# Mutating a nanobody against an Enterobacterales glycosyltransferase

The target is a glycosyltransferase from Enterobacterales.

Target sequence: MTNSDTSDLYNNQKNIVFVITKSEVGGAQTWVSQLKFILEEKHNIFLITSETGWLTDFFEPEKVKIVPGLVSMLKPGAIFKISSALKEFNADLVISNSATAGLYSRLAKIFYRHKHIYVSHGWSCIYNGGRFEKIFCLIERFLSLLTNKVLCVSINDQYNATHVIGINADKTVVIRNSINPMEKKTSSIRNLKFCL

Starting nanobody (both chains are numbered sequentially): EVQLVESGGGLVQPGGSLRLSCAASGSTFSIIIMAWYRQAPGKGRELVAGINLFDGTFYADSVKGRFTISRDNAKNTLYLQMNSLRPEDTAVYYCAFVIQLGGYFDVHLYWGQGTLVTVSS

In silico complex, binder last:
Amino acid sequence: MTNSDTSDLYNNQKNIVFVITKSEVGGAQTWVSQLKFILEEKHNIFLITSETGWLTDFFEPEKVKIVPGLVSMLKPGAIFKISSALKEFNADLVISNSATAGLYSRLAKIFYRHKHIYVSHGWSCIYNGGRFEKIFCLIERFLSLLTNKVLCVSINDQYNATHVIGINADKTVVIRNSINPMEKKTSSIRNLKFCL
Amino acid sequence: EVQLVESGGGLVQPGGSLRLSCAASGSTFSIIIMAWYRQAPGKGRELVAGINLFDGTFYADSVKGRFTISRDNAKNTLYLQMNSLRPEDTAVYYCAFVIQLGGYFDVHLYWGQGTLVTVSS
Repeated sequence: MTNSDTSDLYNNQKNIVFVITKSEVGGAQTWVSQLKFILEEKHNIFLITSETGWLTDFFEPEKVKIVPGLVSMLKPGAIFKISSALKEFNADLVISNSATAGLYSRLAKIFYRHKHIYVSHGWSCIYNGGRFEKIFCLIERFLSLLTNKVLCVSINDQYNATHVIGINADKTVVIRNSINPMEKKTSSIRNLKFCL
Repeated sequence: EVQLVESGGGLVQPGGSLRLSCAASGSTFSIIIMAWYRQAPGKGRELVAGINLFDGTFYADSVKGRFTISRDNAKNTLYLQMNSLRPEDTAVYYCAFVIQLGGYFDVHLYWGQGTLVTVSS
């Protein structure tokens, strides 16, 4: 008996780097930890975040890089530190999980080219932008040119990406119930595999 | 609200075994991640083992091959089978559940009260 079906699915190992601003427990951090558990069977999984915390406990120390500048949009030196970490990890795919992490890690493509997935856990440019909403949305639209796929957590989140921000609809994908334990949904995993 | 109750701790000789349990009770909730932490005297709390929705597991290097995490979804219960116990495994063991109460980002970490494991002659 051959395992040809198994070998066809798993013939390429990748270096996948999650970038997220904070390591304390939360929705985005939980999503990252679940995906790490699934993907690490086949791939090397690394983390870039601002400080140690709940999320870093699930990673071996040598697979974690701390970049304190991730907590602020006023720390552009973080772009260089992230690109250096991506080079050190020999990253194939970067998955960013917050506005600041997404800003710096997408701009890090200037120094280290990589495939990039941005996960919207809610568009901060829309609900935190205030008087400057249009400017922040233009920044996110421009950053989408550096992004291979944008994962949206709801249909409403996708609507905002395409109609408010103006991100190309072909780049957007809705990930539904990615945390739900009783659904063996592979949509998030399938979309990641297409990007790998 | 959500309550976590550990059991199964106690005194055991080196090389012995214990099985820890942690049961969750309360209102309707979705349990996303279940984990065991421990805190030895004079040390910080550390992750021992975790299990997620898809039965993906994580173990600290110090316990790999000796400890097995498992769950019973019907009972909302987490287990830790601890074999080949060593004196350095002596600690208060805590269960910790990541629970989703409502929307996608309504995610919280709940802790049990802890159960003491002593490995000593």

All structures and binding effects here are model predictions, and experiments might show something different.

## 1. Y104L in CDR3

Q: Is the Y104L variant predicted to be affinity-enhancing, affinity-reducing or neutral?

A: Affinity-reducing. The binder's Y104 rests against target H121, V153 and I179, and with leucine there the model cannot place the binder reliably. Leucine is hydrophobic too, but it probably lacks the reach and flat face needed to cover this patch. The starting sequence remains the working design.

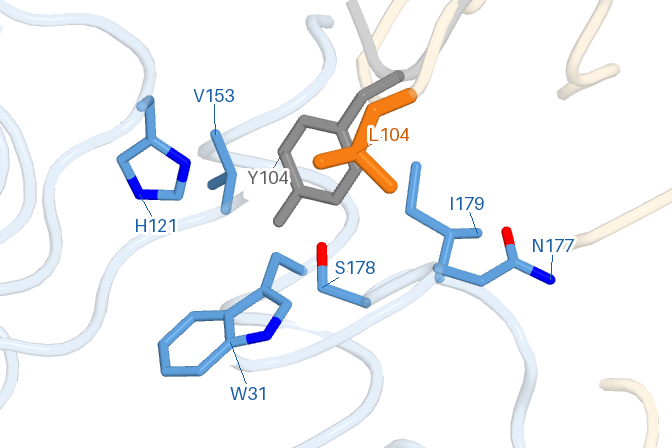
Y104L near target H121, V153 and I179, with the old side chain in gray, the new one in orange and target residues in blue. These views use one predicted model apiece and draw its polar contacts as dashes; a bond that most other predictions lack is treated as absent in the text.

## 2. N52S in CDR2

Q: Where does the N52S variant land in predicted binding, relative to the working design?

A: Above it. Serine lies against target F37, as asparagine did. Elsewhere, binder I33, F58 and Y104 lose their contacts with target Q34, F37 and H121, respectively, so the contacts alone do not explain the gain. A smaller side chain may simply sit more comfortably beside the F37 ring. N52S joins the working design.

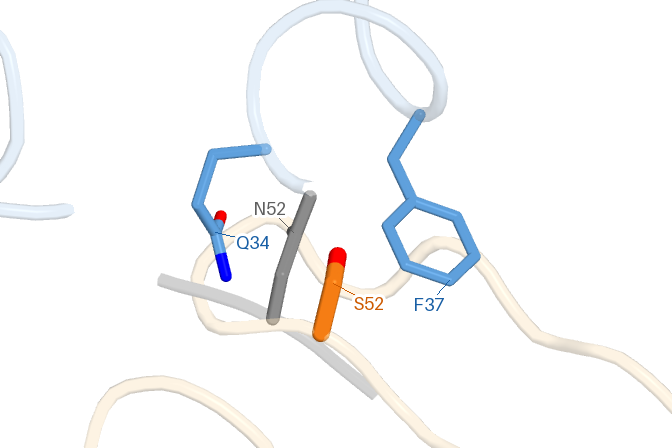
N52S with target Q34 and F37.

## 3. L109G in CDR3

Q: After L109G, is the binder expected to attach better than before?

A: No, far less well. Binder L109 makes a hydrophobic contact with V25 in a target loop, and the glycine variant has no dependable binding pose. Glycine removes that nonpolar surface and may also make CDR3 floppier. L109 stays.

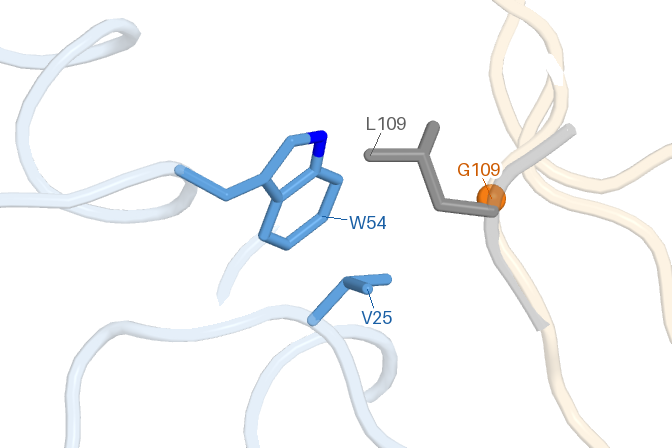
L109G with target V25 and W54.

## 4. S52Y in CDR2

Q: Is the S52Y variant modelled to bind more tightly or more loosely than the working design?

A: Much more loosely. Binder S52 fits against target F37, whereas tyrosine leaves the binder's placement uncertain. Two aromatic rings can stack well, but only with enough room, and this site seems too cramped. The working design keeps S52.

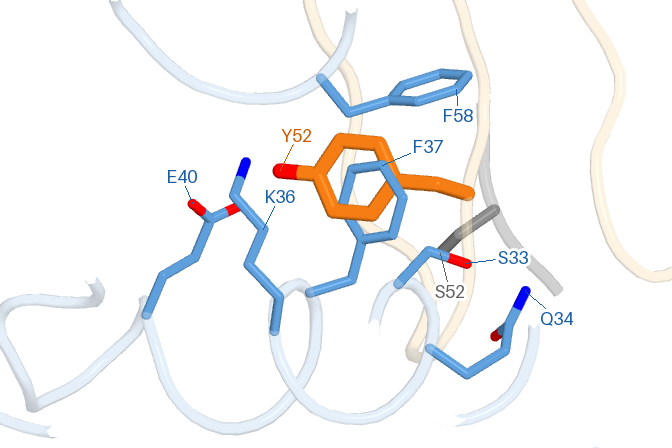
S52Y laid onto the earlier design's pose, near target Q34, F37 and F58.

## 5. L109F in CDR3

Q: Does L109F help or hurt predicted binding?

A: It hurts. Phenylalanine keeps leucine's contact with target V25 and also reaches target W54, while binder F58 returns to target F37. However, the binder's framework residue Y37 loses a hydrogen bond to target D57. The larger ring may disturb its surroundings at a cost that the extra packing does not repay. Leucine, which does better than either glycine or phenylalanine, is retained.

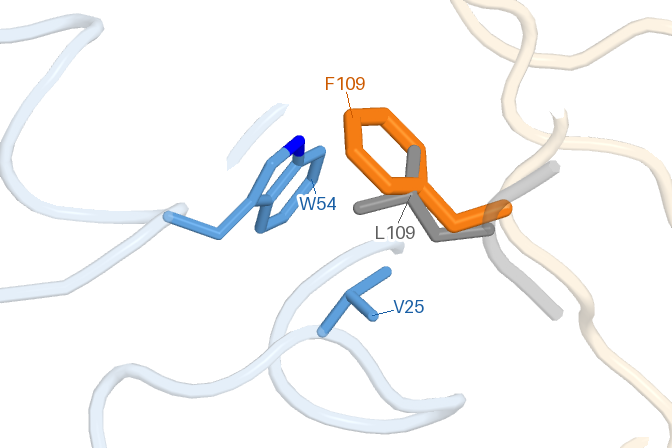
L109F with target V25 and W54.

## 6. F54R in CDR2

Q: How would you classify the predicted effect of F54R on affinity?

A: Strongly affinity-reducing. Binder F54 nestles among target Q34, I38 and P181, and arginine yields no convincing complex. A long, positively charged side chain may be hard to accommodate on this largely nonpolar patch, with target K185 nearby. The mutation is dropped.

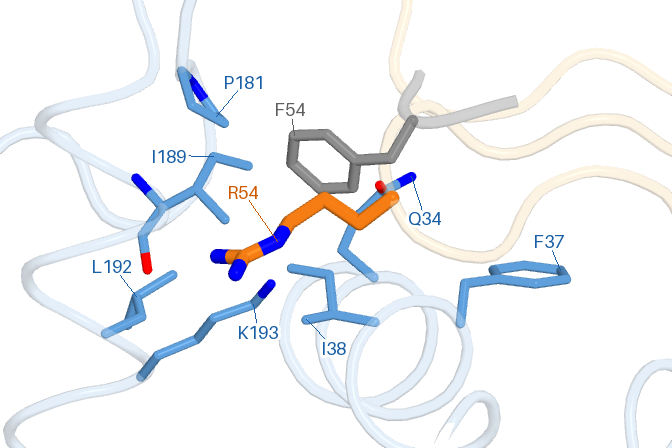
F54R laid onto the earlier design's pose, near target Q34, I38 and P181.

## 7. I33N in CDR1

Q: Does the I33N variant land above, below or level with the working design in predicted binding?

A: Far below it. Binder I33 presses against the aromatic rings of target W54 and F58. With asparagine, the model finds no trustworthy pose. The two side chains are similar in size, so the likely problem is polarity: burying an amide against these rings costs it good hydrogen bonds to water. I33 stays.

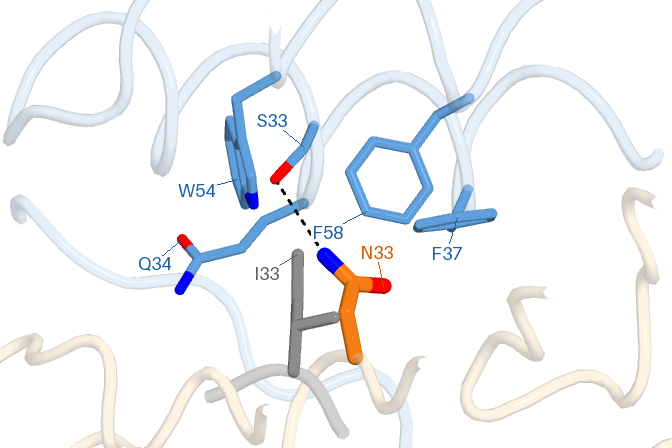
I33N with target Q34, W54 and F58.

## 8. F54E in CDR2

Q: Does the model have the binder attaching better after F54E?

A: No, about as before. Glutamate keeps phenylalanine's contact with target I38 but gives up Q34 and P181. Elsewhere, binder I33, F58 and Y104 regain target Q34, F37 and H121, respectively, while binder F105 leaves target G27. These shifts may cancel out. A negative charge may also suit the neighborhood of target K185 better than arginine's positive one, although no salt bridge appears. The working design keeps F54.

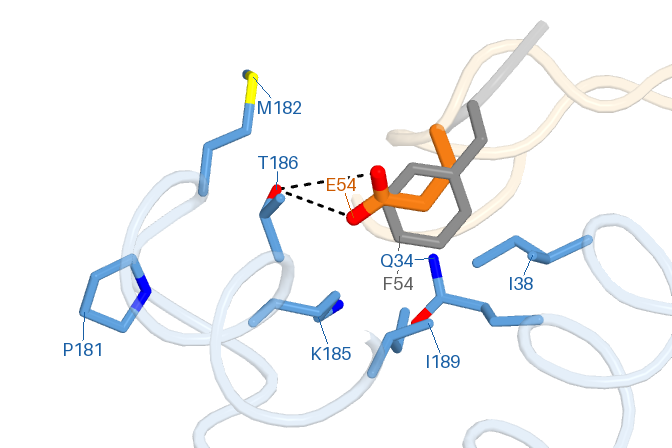
F54E with target Q34, I38, P181 and K185.

## 9. S52I in CDR2

Q: Should we expect tighter or looser binding from the S52I variant?

A: Far looser. Serine's contact with target F37 gives way to a complex the model cannot settle on. Isoleucine's branched side chain probably crowds the site. With serine ahead of asparagine, and both tyrosine and isoleucine far behind serine, small size seems to matter more here than hydrophobicity. S52 is retained.

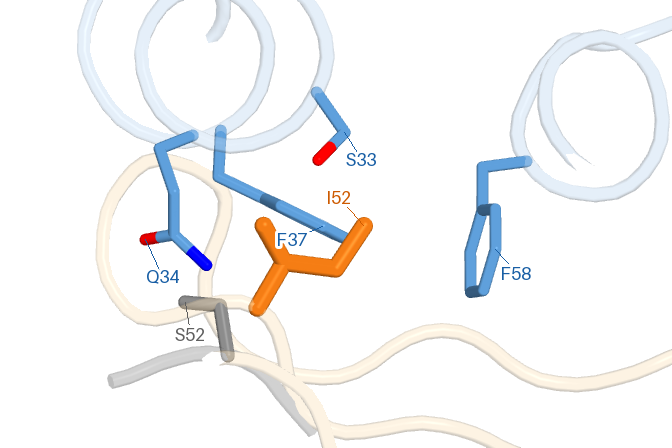
S52I laid onto the earlier design's pose, near target Q34, F37 and F58.

## 10. Q100Y in CDR3

Q: Is Q100Y predicted to hurt or help binding?

A: It hurts badly. Binder Q100 only grazes target I179 and N180, yet the tyrosine variant has no reliable pose. So light a contact hardly accounts for the loss. Glutamine may instead support the shape of CDR3 in a way that a bulky ring cannot. Q100 stays.

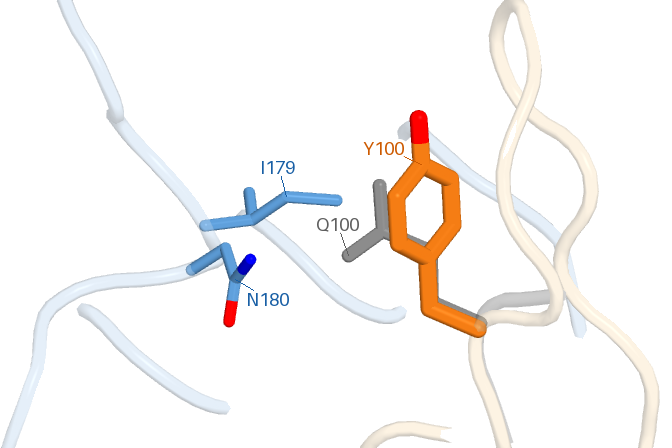
Q100Y laid onto the earlier design's pose, near target I179 and N180.

## 11. V107G in CDR3

Q: Does the model class V107G as affinity-enhancing, affinity-reducing or neutral?

A: Affinity-reducing. Binder V107 sits against target G27 and T30, whereas glycine merely brushes G26, G27 and T30. Binder S30 picks up a contact with target I179, evidently too little to compensate. Target glycines leave the backbone exposed, and valine probably supplies the bulk needed to fill the space over it. The mutation is not kept.

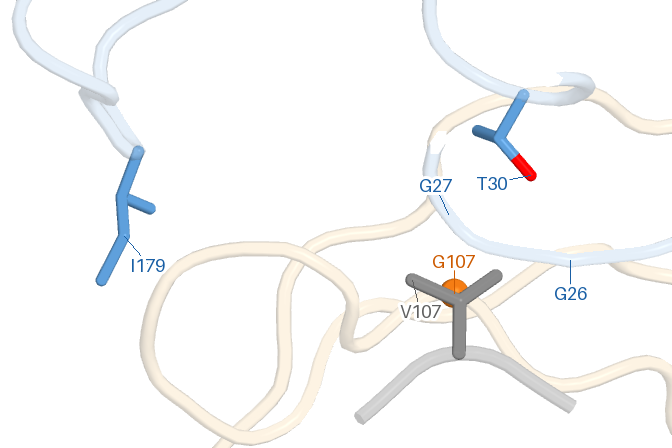
V107G with target G26, G27 and T30.

## 12. F54V in CDR2

Q: Where does the computed binding of the F54V variant stand against the working design?

A: Well below it, by a large margin. Phenylalanine spans target Q34, I38 and P181, but valine gives no credible pose. Since glutamate is tolerated here, hydrophobicity cannot be the whole requirement. Valine may be too short, or its branching next to the backbone may strain the CDR2 turn. F54 stays.

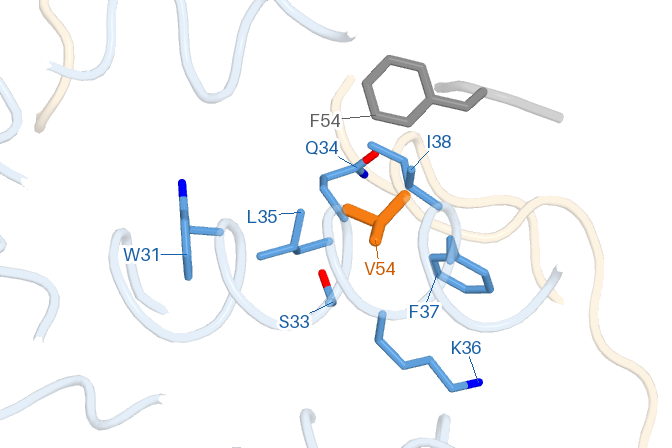
F54V laid onto the earlier design's pose, near target Q34, F37 and I38.

## 13. G56N in CDR2

Q: With G56N, is the binder predicted to attach better than before?

A: Yes, it attaches better. Binder G56 only skims target F37, while asparagine lies against that ring and forms a hydrogen bond with target E41. Binder F58 also regains target F37, though binder I33 loses target F58. Asparagine probably suits this spot because it adds both surface and a hydrogen-bond donor, while tolerating backbone shapes that often call for glycine. The working design now carries N52S/G56N.

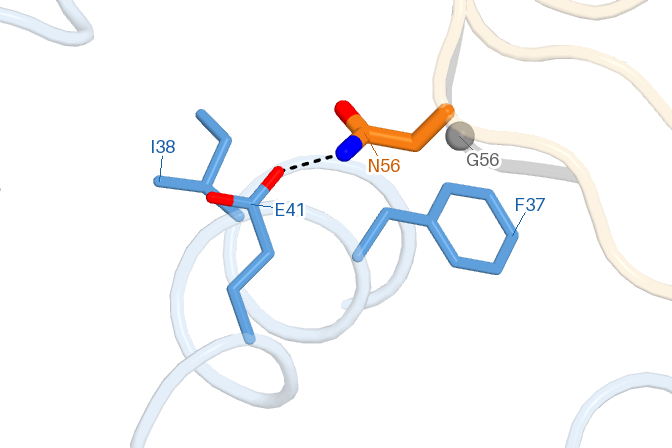
G56N with target F37, I38 and E41.

## 14. F58T in CDR2

Q: Is the F58T variant predicted to hold the target more tightly or more loosely than the working design?

A: Much more loosely. Threonine touches target F37 and F58, just as the binder's phenylalanine did, but the pose shifts and binder F54 loses target I38. A short side chain may reach these rings only if the binder moves, at the expense of packing elsewhere. The mutation is discarded.

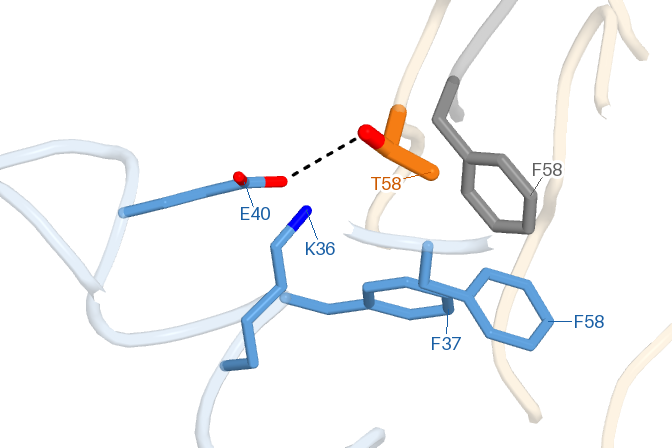
Binder mutation F58T with target F37 and F58.

## 15. F58K in CDR2

Q: In the model, does F58K help or hurt binding?

A: It helps. Lysine gives up phenylalanine's contact with target F37, keeps the one with target F58 and forms a salt bridge with target E60. Binder I33 also recovers its contact with target F58. Unlike threonine, lysine has a long hydrocarbon stem, which can plausibly lie along the ring while its charged tip meets the glutamate. The working design becomes N52S/G56N/F58K.

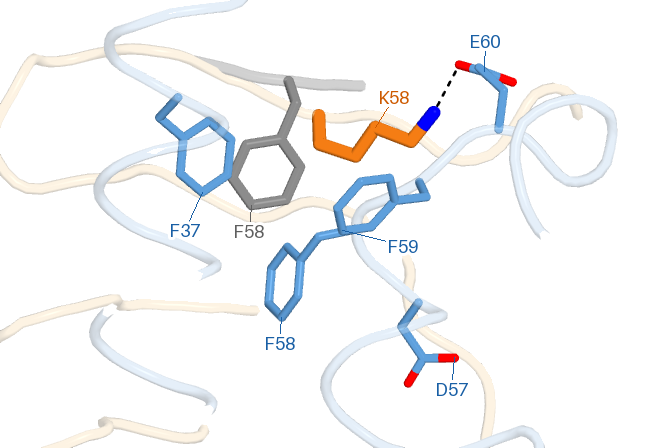
Binder mutation F58K with target F37, F58 and E60.

## 16. Q100N in CDR3

Q: Is Q100N expected to enhance affinity, reduce it or leave it unchanged?

A: To reduce it sharply. In the working design, binder Q100 lightly touches target N177, and the shorter asparagine makes no consistent target contact. Again, the contacts explain little. Both a larger and a smaller replacement fare poorly, suggesting that glutamine's length and flexibility matter to the loop. Q100 is retained.

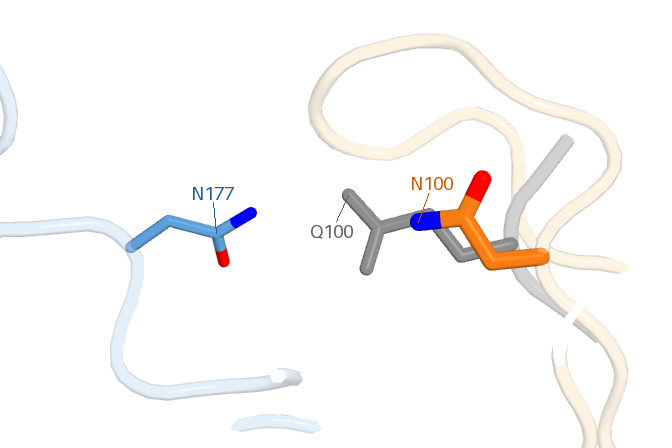
Q100N with target N177.

## What this target wants from a binder

The best design is N52S/G56N/F58K. It is predicted to bind far better than the starting nanobody, and the model has moderate confidence in its interface.

Final sequence: EVQLVESGGGLVQPGGSLRLSCAASGSTFSIIIMAWYRQAPGKGRELVAGISLFDNTKYADSVKGRFTISRDNAKNTLYLQMNSLRPEDTAVYYCAFVIQLGGYFDVHLYWGQGTLVTVSS

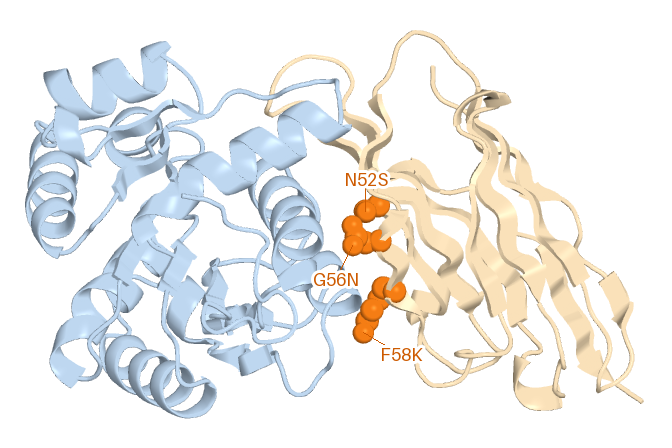
The whole final complex, with the target in pale blue, the binder in pale orange and the side chains that differ from the start as orange spheres.

The predictions favor hydrophobic cover for the target's nonpolar patches. Binder I33 meets target W54 and F58, binder L109 meets target V25, and binder V107 covers target G26 and T30. Binder Y104 lies against target H121 and V153 and, in the final model, hydrogen-bonds to H121. Binder I32, L47, V98 and F105 add further packing, though none was varied.

Around the target helix bearing F37, the predictions favor a small serine at binder position 52 and asparagine at 56, whose hydrogen bond goes to the backbone of target F37 in the final model. Position 54, beside target I38, accepts phenylalanine or glutamate. Position 58 does best with a long, positive side chain that reaches target E60. Binder K64 also pairs with that glutamate, while binder D61 puts a like charge near it, a possible liability that remains untested.

On the binder, the predictions argue against bulk at 52, a polar amide at 33, arginine or valine at 54, threonine at 58, leucine at 104, glycine at 107 or 109, and phenylalanine at 109. They also favor keeping Q100: a residue that scarcely meets the target is not necessarily free to change.